Reading a nanobody interface on 7,8-dihydroneopterin aldolase

The surface this nanobody covers is mostly helical, edged by loops, and mixes charged and polar side chains with hydrophobic ones. It belongs to 7,8-dihydroneopterin aldolase, a folate biosynthesis enzyme from Enterobacteriaceae.

Target sequence: MDIIFIKELTIMTYVGVYNWEKNRLQKLVLDLEISWNNQLAAISDNVVNCLNYEIITEVVISLVTGKHFSLIETVAENISDQLISQFKIPWILIKVSKPSAIPQASNVGVIIERGKR

Starting nanobody: QVQLVESGGGPVEAGGSLRLSCAASGRNFRIVLMAWFRQAPGKEREFLSVLYWILGSTSIADSVKGRFTMSRDPAKITVYLQMNGLKPEDTAVYYCAALYLRLSGGEPSYELQYDWGQGTQVTVSS

The two are predicted to dock like this:
Amino acid sequence: MDIIFIKELTIMTYVGVYNWEKNRLQKLVLDLEISWNNQLAAISDNVVNCLNYEIITEVVISLVTGKHFSLIETVAENISDQLISQFKIPWILIKVSKPSAIPQASNVGVIIERGKR
Amino acid sequence: QVQLVESGGGPVEAGGSLRLSCAASGRNFRIVLMAWFRQAPGKEREFLSVLYWILGSTSIADSVKGRFTMSRDPAKITVYLQMNGLKPEDTAVYYCAALYLRLSGGEPSYELQYDWGQGTQVTVSS
């Protein structure tokens, strides 16, 4: 089973719960690994069933920038749920990082894994 | 729900050209991608092209590469399919499809949706 990966996808968006966060774009950095099966790509004439890195990138950017999320955990959950639901992917690993959140750390974030490798 | 309306179809002589349009309308939505398909009688629906809304790039099926091009007008939320050098085998119903985000405001529960237009007939005479 092949893996599609996207490394260091950088998105400027609104995220967080504090008043100063509500009017300020913040940098999120995403890393994704997605298992892929050629048989899923052949199931339908729906273009969204032809999994490739362009579709994944377009969808991820749209989901992250489509609303103001309070927590990066919720960003990760939304991406995984929508990608699994829409593309019927068997396994996904997502890291969502907030590199400017803690000055003493080069990066902080969450990693979630869903499905069966 | 987003409505997709195709237009610009009709009869055309072989070697001719047509430009199809597909306009997306509705409330609280954002286009992720738009695509063109066609279906000839008794055949399966065939992918023709896709435009990725944020990336701005397009992909065209090999069967029509060099003859068909896809473009958009972002202000009108409209995509176009320019079809040149038309052949009788291009006779089909042409469909627009869109993957879009339905935005419900404030809540974390919005979802991706995929919808089709009603289609527009293209008939190429020999």
């Amino acid at each position: 089973m092949d893996i599609i990966f996207i490394k260091e996808l950088t998105i400027m968006t609104y995220v967080g719960v504090y008043n100063w966060e509500k009017n300020r774009l913040q940098k999120l950095v995403l890393d994704l690994e997605i298992s892929w099966n050629n048989q899923l790509a052949a199931i339908s004439d729906n273009v969204v069933n032809c999994l490739n890195y362009e579709i994944i990138t377009e969808v991820v950017i749209s989901l992250v920038t489509g609303k103001h999320f309070s927590l990066i955990e919720t960003v990760a959950e939304n991406i995984s749920d929508q990608l699994i639901s829409q593309f019927k992917i068997p396994w996904i690993l997502i890291k969502v990082s907030k590199p400017s959140a803690i000055p003493q750390a080069s990066n902080v974030g969450v990693i979630i894994e869903r499905g069966k490798r | 729900q987003v409505q997709l309306v195709e237009s610009g179809g009709g009869p055309v002589e072989a070697g001719g050209s047509l430009r199809l349009s597909c306009a997306a309308s509705g409330r609280n939505f954002r286009i992720v991608l738009m695509a063109w398909f066609r279906q000839a009688p008794g055949k399966e629906r065939e992918f023709l092209s896709v435009l990725y809304w944020i990336l701005g790039s397009t992909s065209i099926a090999d069967s029509v590469k060099g003859r068909f091009t896809m473009s958009r007008d972002p202000a009108k939320i409209t995509v176009y399919l320019q079809m040149n050098g038309l052949k009788p085998e291009d006779t089909a119903v042409y469909y627009c499809a869109a993957l879009y985000l339905r935005l419900s405001g404030g809540e974390p529960s919005y979802e991706l949706q995929y919808d089709w237009g009603q289609g527009t007939q293209v008939t190429v005479s020999s």

The structures and binding effects here, however plausible, are computed and not measured. Numbering runs sequentially along each chain, with no antibody scheme, and residues belong to the binder unless marked as the target's. Each candidate is built on and compared with the parent, the best design so far.

1. Predicted affinity following Y52F and L55R turns out higher. In CDR2, L55 lies against target E54 and E58. Arginine keeps the backbone hydrogen bond to E58, forms salt bridges with both glutamates, and reaches target T57 and I61. F52 covers target E54, I55 and E58 just as tyrosine does. Charge pairing is the likely benefit, although the pose shifts and neither substitution is tested alone. This candidate becomes the parent.

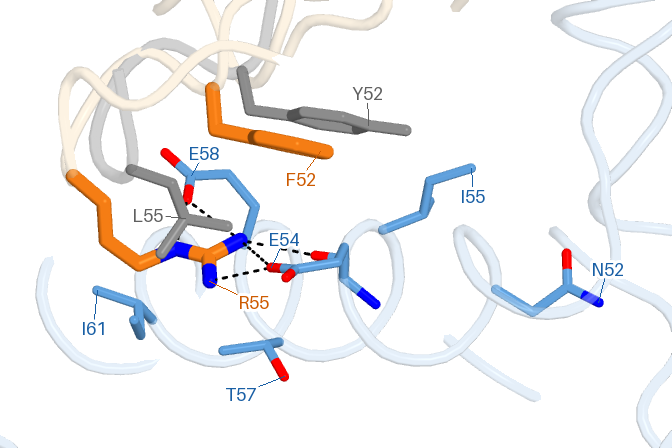
L55R and Y52F near target E54, I55, T57, E58 and I61, with old side chains gray, new ones orange and target residues blue. These views use one predicted model apiece and draw its polar contacts as dashes; a bond that most other predictions lack is treated as absent in the text.

2. Next is the binder carrying L99Q and E107D, both in CDR3, which is predicted to outperform the parent. L99 only grazes target V59 and F87, and Q99 holds no lasting contact. E107 has no regular partner, whereas the shorter aspartate pairs with target K67 and rests against target N78. In the shifted pose, P108 also meets target F69, so the loop may be better seated. Both substitutions are carried forward.

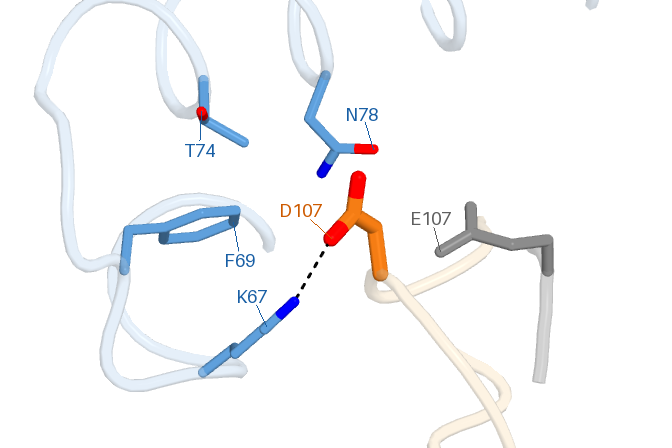
E107D near target K67, F69, T74 and N78, with the old binder overlaid on the new pose.

3. The binder bearing Q99L and Y110S is expected to hold the target less well than the parent. Y110, in CDR3, lies against target V59, Q86 and F87, with a backbone hydrogen bond to target Q82. Serine merely brushes Q82, and the D107 salt bridge disappears. L99 finds target Q86, but this apparently cannot replace an aromatic ring on a partly hydrophobic patch. The parent stays.

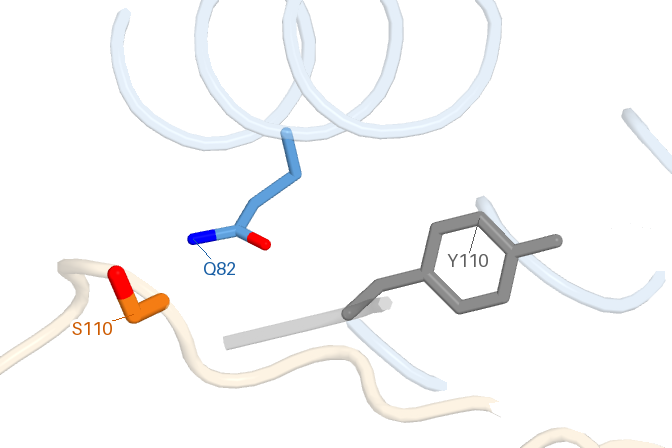
Y110S beside target Q82, with the old binder overlaid on the new pose.

4. With V32L and S109L, the candidate is predicted to be strongly affinity-reducing. V32, in CDR1, fits against target E58 and V59, while the larger leucine only skims them. CDR3 position 109 hardly reaches target Q82 with either side chain. A poorer fit at 32 is plausible, but these modest changes do not fully explain so large a loss. We keep the parent.

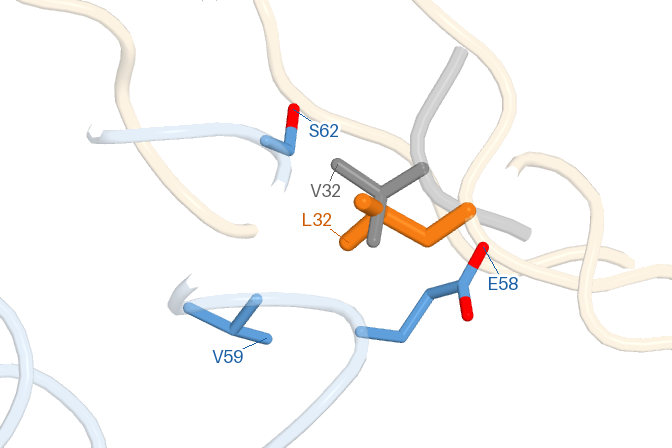
V32L near target E58, V59 and S62.

5. The I54N and P108G variant probably binds worse, by the prediction. In CDR2, asparagine trades isoleucine's packing on target I61 and S62 for hydrogen bonds to target E58 and S62. In CDR3, proline rests on target G66, K67 and F69, whereas glycine scarcely reaches K67. Removing the ring takes away surface and probably loosens the loop. The pose shifts, R55 loses part of its hold, and neither substitution is kept.

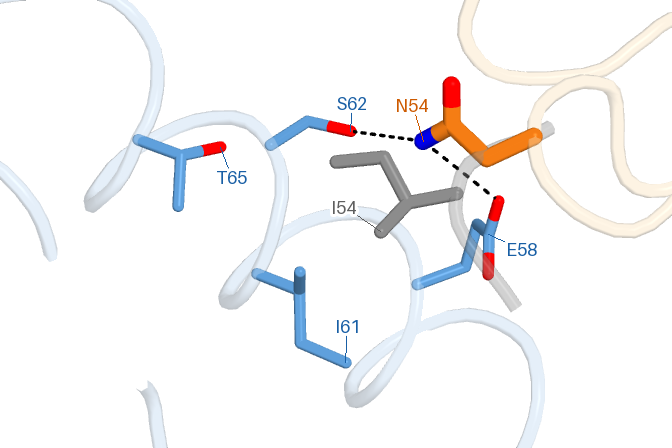
I54N near target E58, I61, S62 and T65.

6. Against the parent, R30Q with P108G likely loses on predicted binding. R30, in CDR1, hydrogen-bonds to target T65, while the shorter glutamine just brushes target G66. G108 again gives up proline's packing, the pose moves, and D107 loses its salt bridge to target K67. Two losses now share P108G, which suggests the proline matters without proving it. The parent stands.

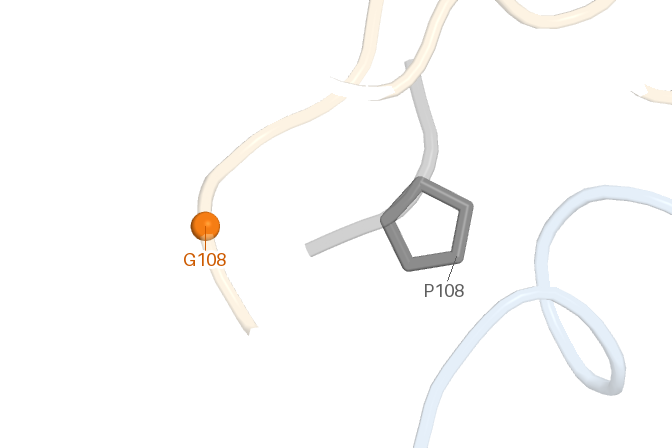
P108G, with the old binder overlaid on the new pose and no target residue near enough to draw.

7. Computed affinity following R30Q and Q99L turns out lower. Q30 again lacks the hydrogen bonds to target T65, and leucine brings the otherwise idle position 99 against target I43. The pose shifts, parting D107 from target K67 and P108 from target G66 and K67. The new hydrophobic contact may not make up for unseating this part of CDR3. Both substitutions are dropped.

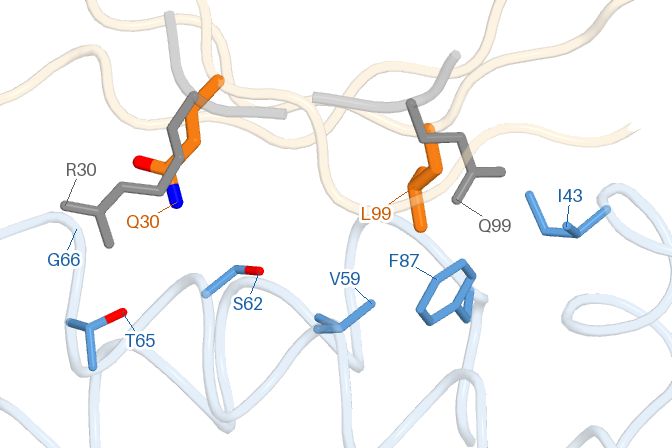
R30Q and Q99L with target I43, V59, S62, T65, G66 and F87.

8. Here the binder carries R30Q and Y114N, and it is predicted to underperform the parent by a wide margin. Y114, late in CDR3, leans on target N46, a contact the smaller asparagine cannot sustain. Q30 makes only glancing contacts. As the pose moves, D107 and P108 both lose target K67, and P108 leaves target F69. The tyrosine may help support the loop, but its share of the loss is unresolved. The parent is retained.

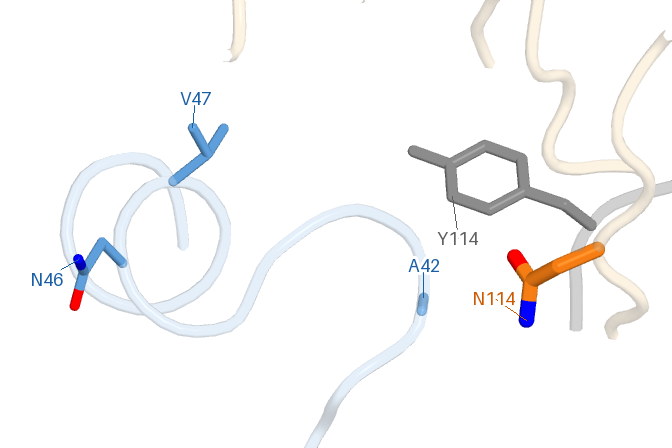
Y114N near target A42, N46 and V47.

9. The binder bearing I54N and S109I is expected to stick about as well as the parent. N54 hydrogen-bonds to target E58 and S62 and this time also packs against E58 and target I61. Like serine, I109 only grazes target Q82. Position 54 thus seems to accept a polar side chain, which points toward P108G as the trouble in candidate 5. A tie leaves the parent in place.

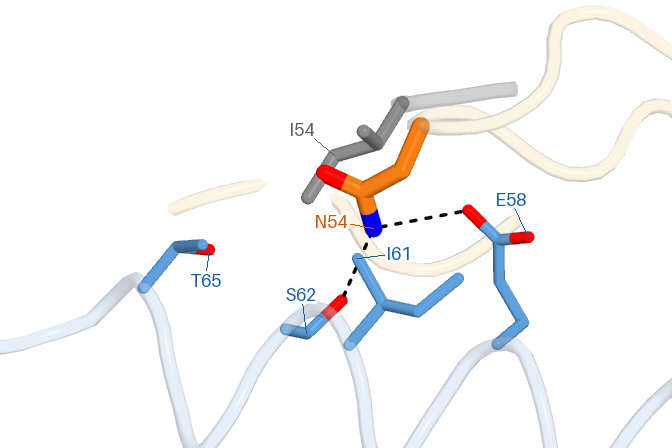
I54N beside target E58, I61, S62 and T65.

10. With R30Q and E111K, the candidate is predicted to be affinity-enhancing. Q30 gives up the hydrogen bonds to target T65 and finds no stable replacement. CDR3 position 111 only brushes target Q86 before and after, while P108 gains a backbone hydrogen bond to target N78. Reversing the charge may suit this rather acidic surface, though no direct contact shows it. R30 appears dispensable here, so the earlier R30Q losses may owe more to the accompanying substitutions. This becomes the parent.

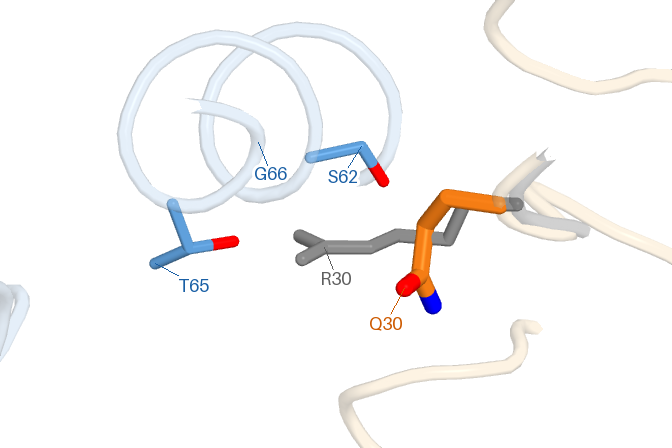
R30Q near target S62, T65 and G66.

11. The V32E and L33T variant probably binds far worse, since the prediction yields no reliable pose. In the parent, these CDR1 residues cover target E58 and V59 (V32) and target I55 (L33). Glutamate would put a negative charge beside E58, and threonine would offer I55 less hydrophobic surface. Both explanations are inferences from the parent, which we keep.

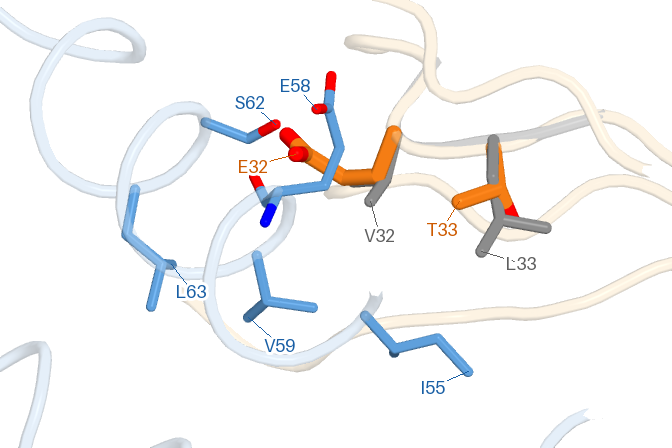
V32E and L33T near target I55, E58, V59, S62 and L63, with the variant overlaid on the earlier pose.

12. Against the parent, F52R with L103T likely loses heavily on predicted binding. F52 spreads over target E54, I55 and E58, and L103 in CDR3 covers target G66. The candidate cannot be placed with confidence, so its contacts are unknown. Although arginine suits position 55, at 52 it may bury a charge against target I55 where a flat ring fits. Neither substitution is kept.

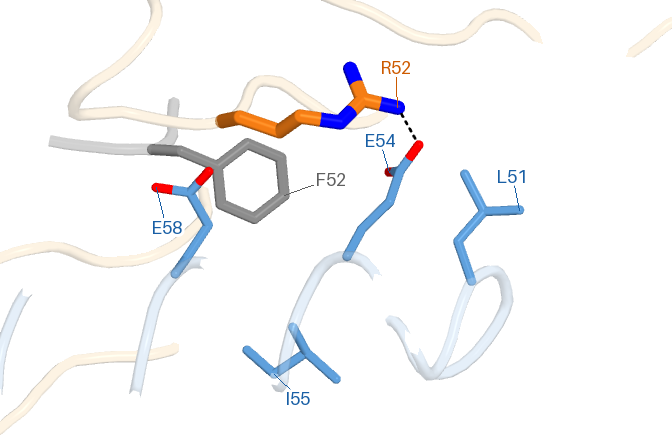
F52R near target L51, E54, I55 and E58.

13. Modelled affinity following L101I and Y110G turns out much lower. In CDR3, isoleucine preserves leucine's contacts with target S62 and L63. Glycine, however, abandons target V59, Q86 and F87, and L103, D107 and P108 lose contacts too. The echo of candidate 3 suggests that the Y110 ring anchors the loop, though L101I may contribute. The parent stays.

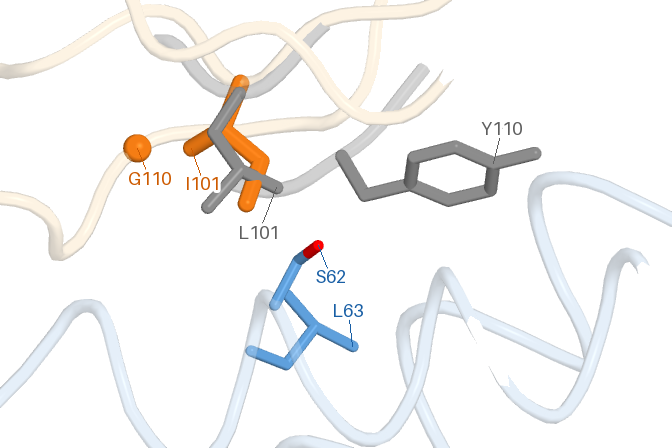
Y110G and L101I with target S62 and L63, the old binder overlaid on the new pose.

14. Now the binder carries L101G and K111G, and it is predicted to fall far short of the parent. L101 lies on target S62 and L63, while K111 is peripheral, near target Q86. No trustworthy pose emerges. The glycines remove a hydrophobic contact and a positive charge, and may leave CDR3 too flexible. Both are discarded.

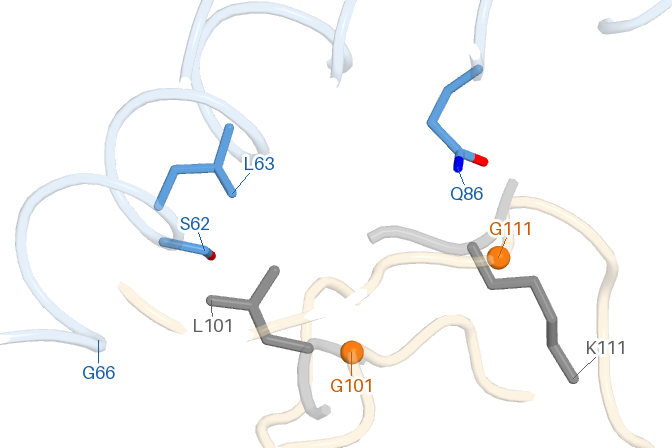
L101G and K111G with target S62, L63, G66 and Q86.

15. The binder bearing V32A and R55V is expected to hold the target far less well than the parent. Alanine loses target V59 and hardly reaches target E58. V55 keeps the backbone hydrogen bond to E58 and some packing, but cannot form salt bridges with target E54 and E58. Lost charge pairing and an underfilled position 32 probably both count. The parent is unchanged.

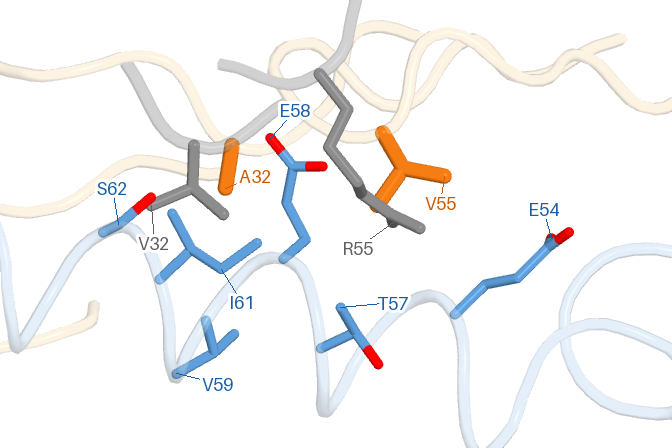
R55V and V32A near target E54, T57, E58, V59, I61 and S62.

The best design overall is candidate 10, carrying R30Q, Y52F, L55R, L99Q, E107D and E111K. It is predicted to bind far better than the starting nanobody, with a confidently modelled interface.

Final sequence: QVQLVESGGGPVEAGGSLRLSCAASGRNFQIVLMAWFRQAPGKEREFLSVLFWIRGSTSIADSVKGRFTMSRDPAKITVYLQMNGLKPEDTAVYYCAAQYLRLSGGDPSYKLQYDWGQGTQVTVSS

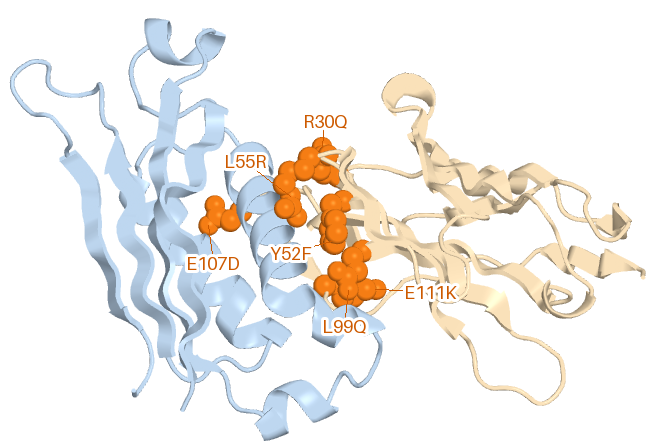
The final complex, with the target pale blue, the binder pale orange and side chains that differ from the start as orange spheres.

What does this target want? Along its central helix, the predictions favor arginine at 55 to pair with target E54 and E58, with the backbone of binder residues 53 to 55 also hydrogen-bonding to E58. Around these charges they favor close nonpolar packing: an aromatic ring at 52 and leucine at 33 over target I55, valine at 32 against target V59, and leucine at 101 on target L63. In the rest of CDR3, they favor aspartate at 107 for target K67, proline at 108 against target G66, K67 and F69, and tyrosine at 110 over target V59, Q86 and F87.

Positions 30, 54 and 109 look more forgiving. The predictions argue against resizing or charging position 32, placing arginine at 52, shrinking Y110 or Y114, and putting glycine where CDR3 packs against the target. Because every candidate changes two residues, these preferences are firmest where the same pattern recurs.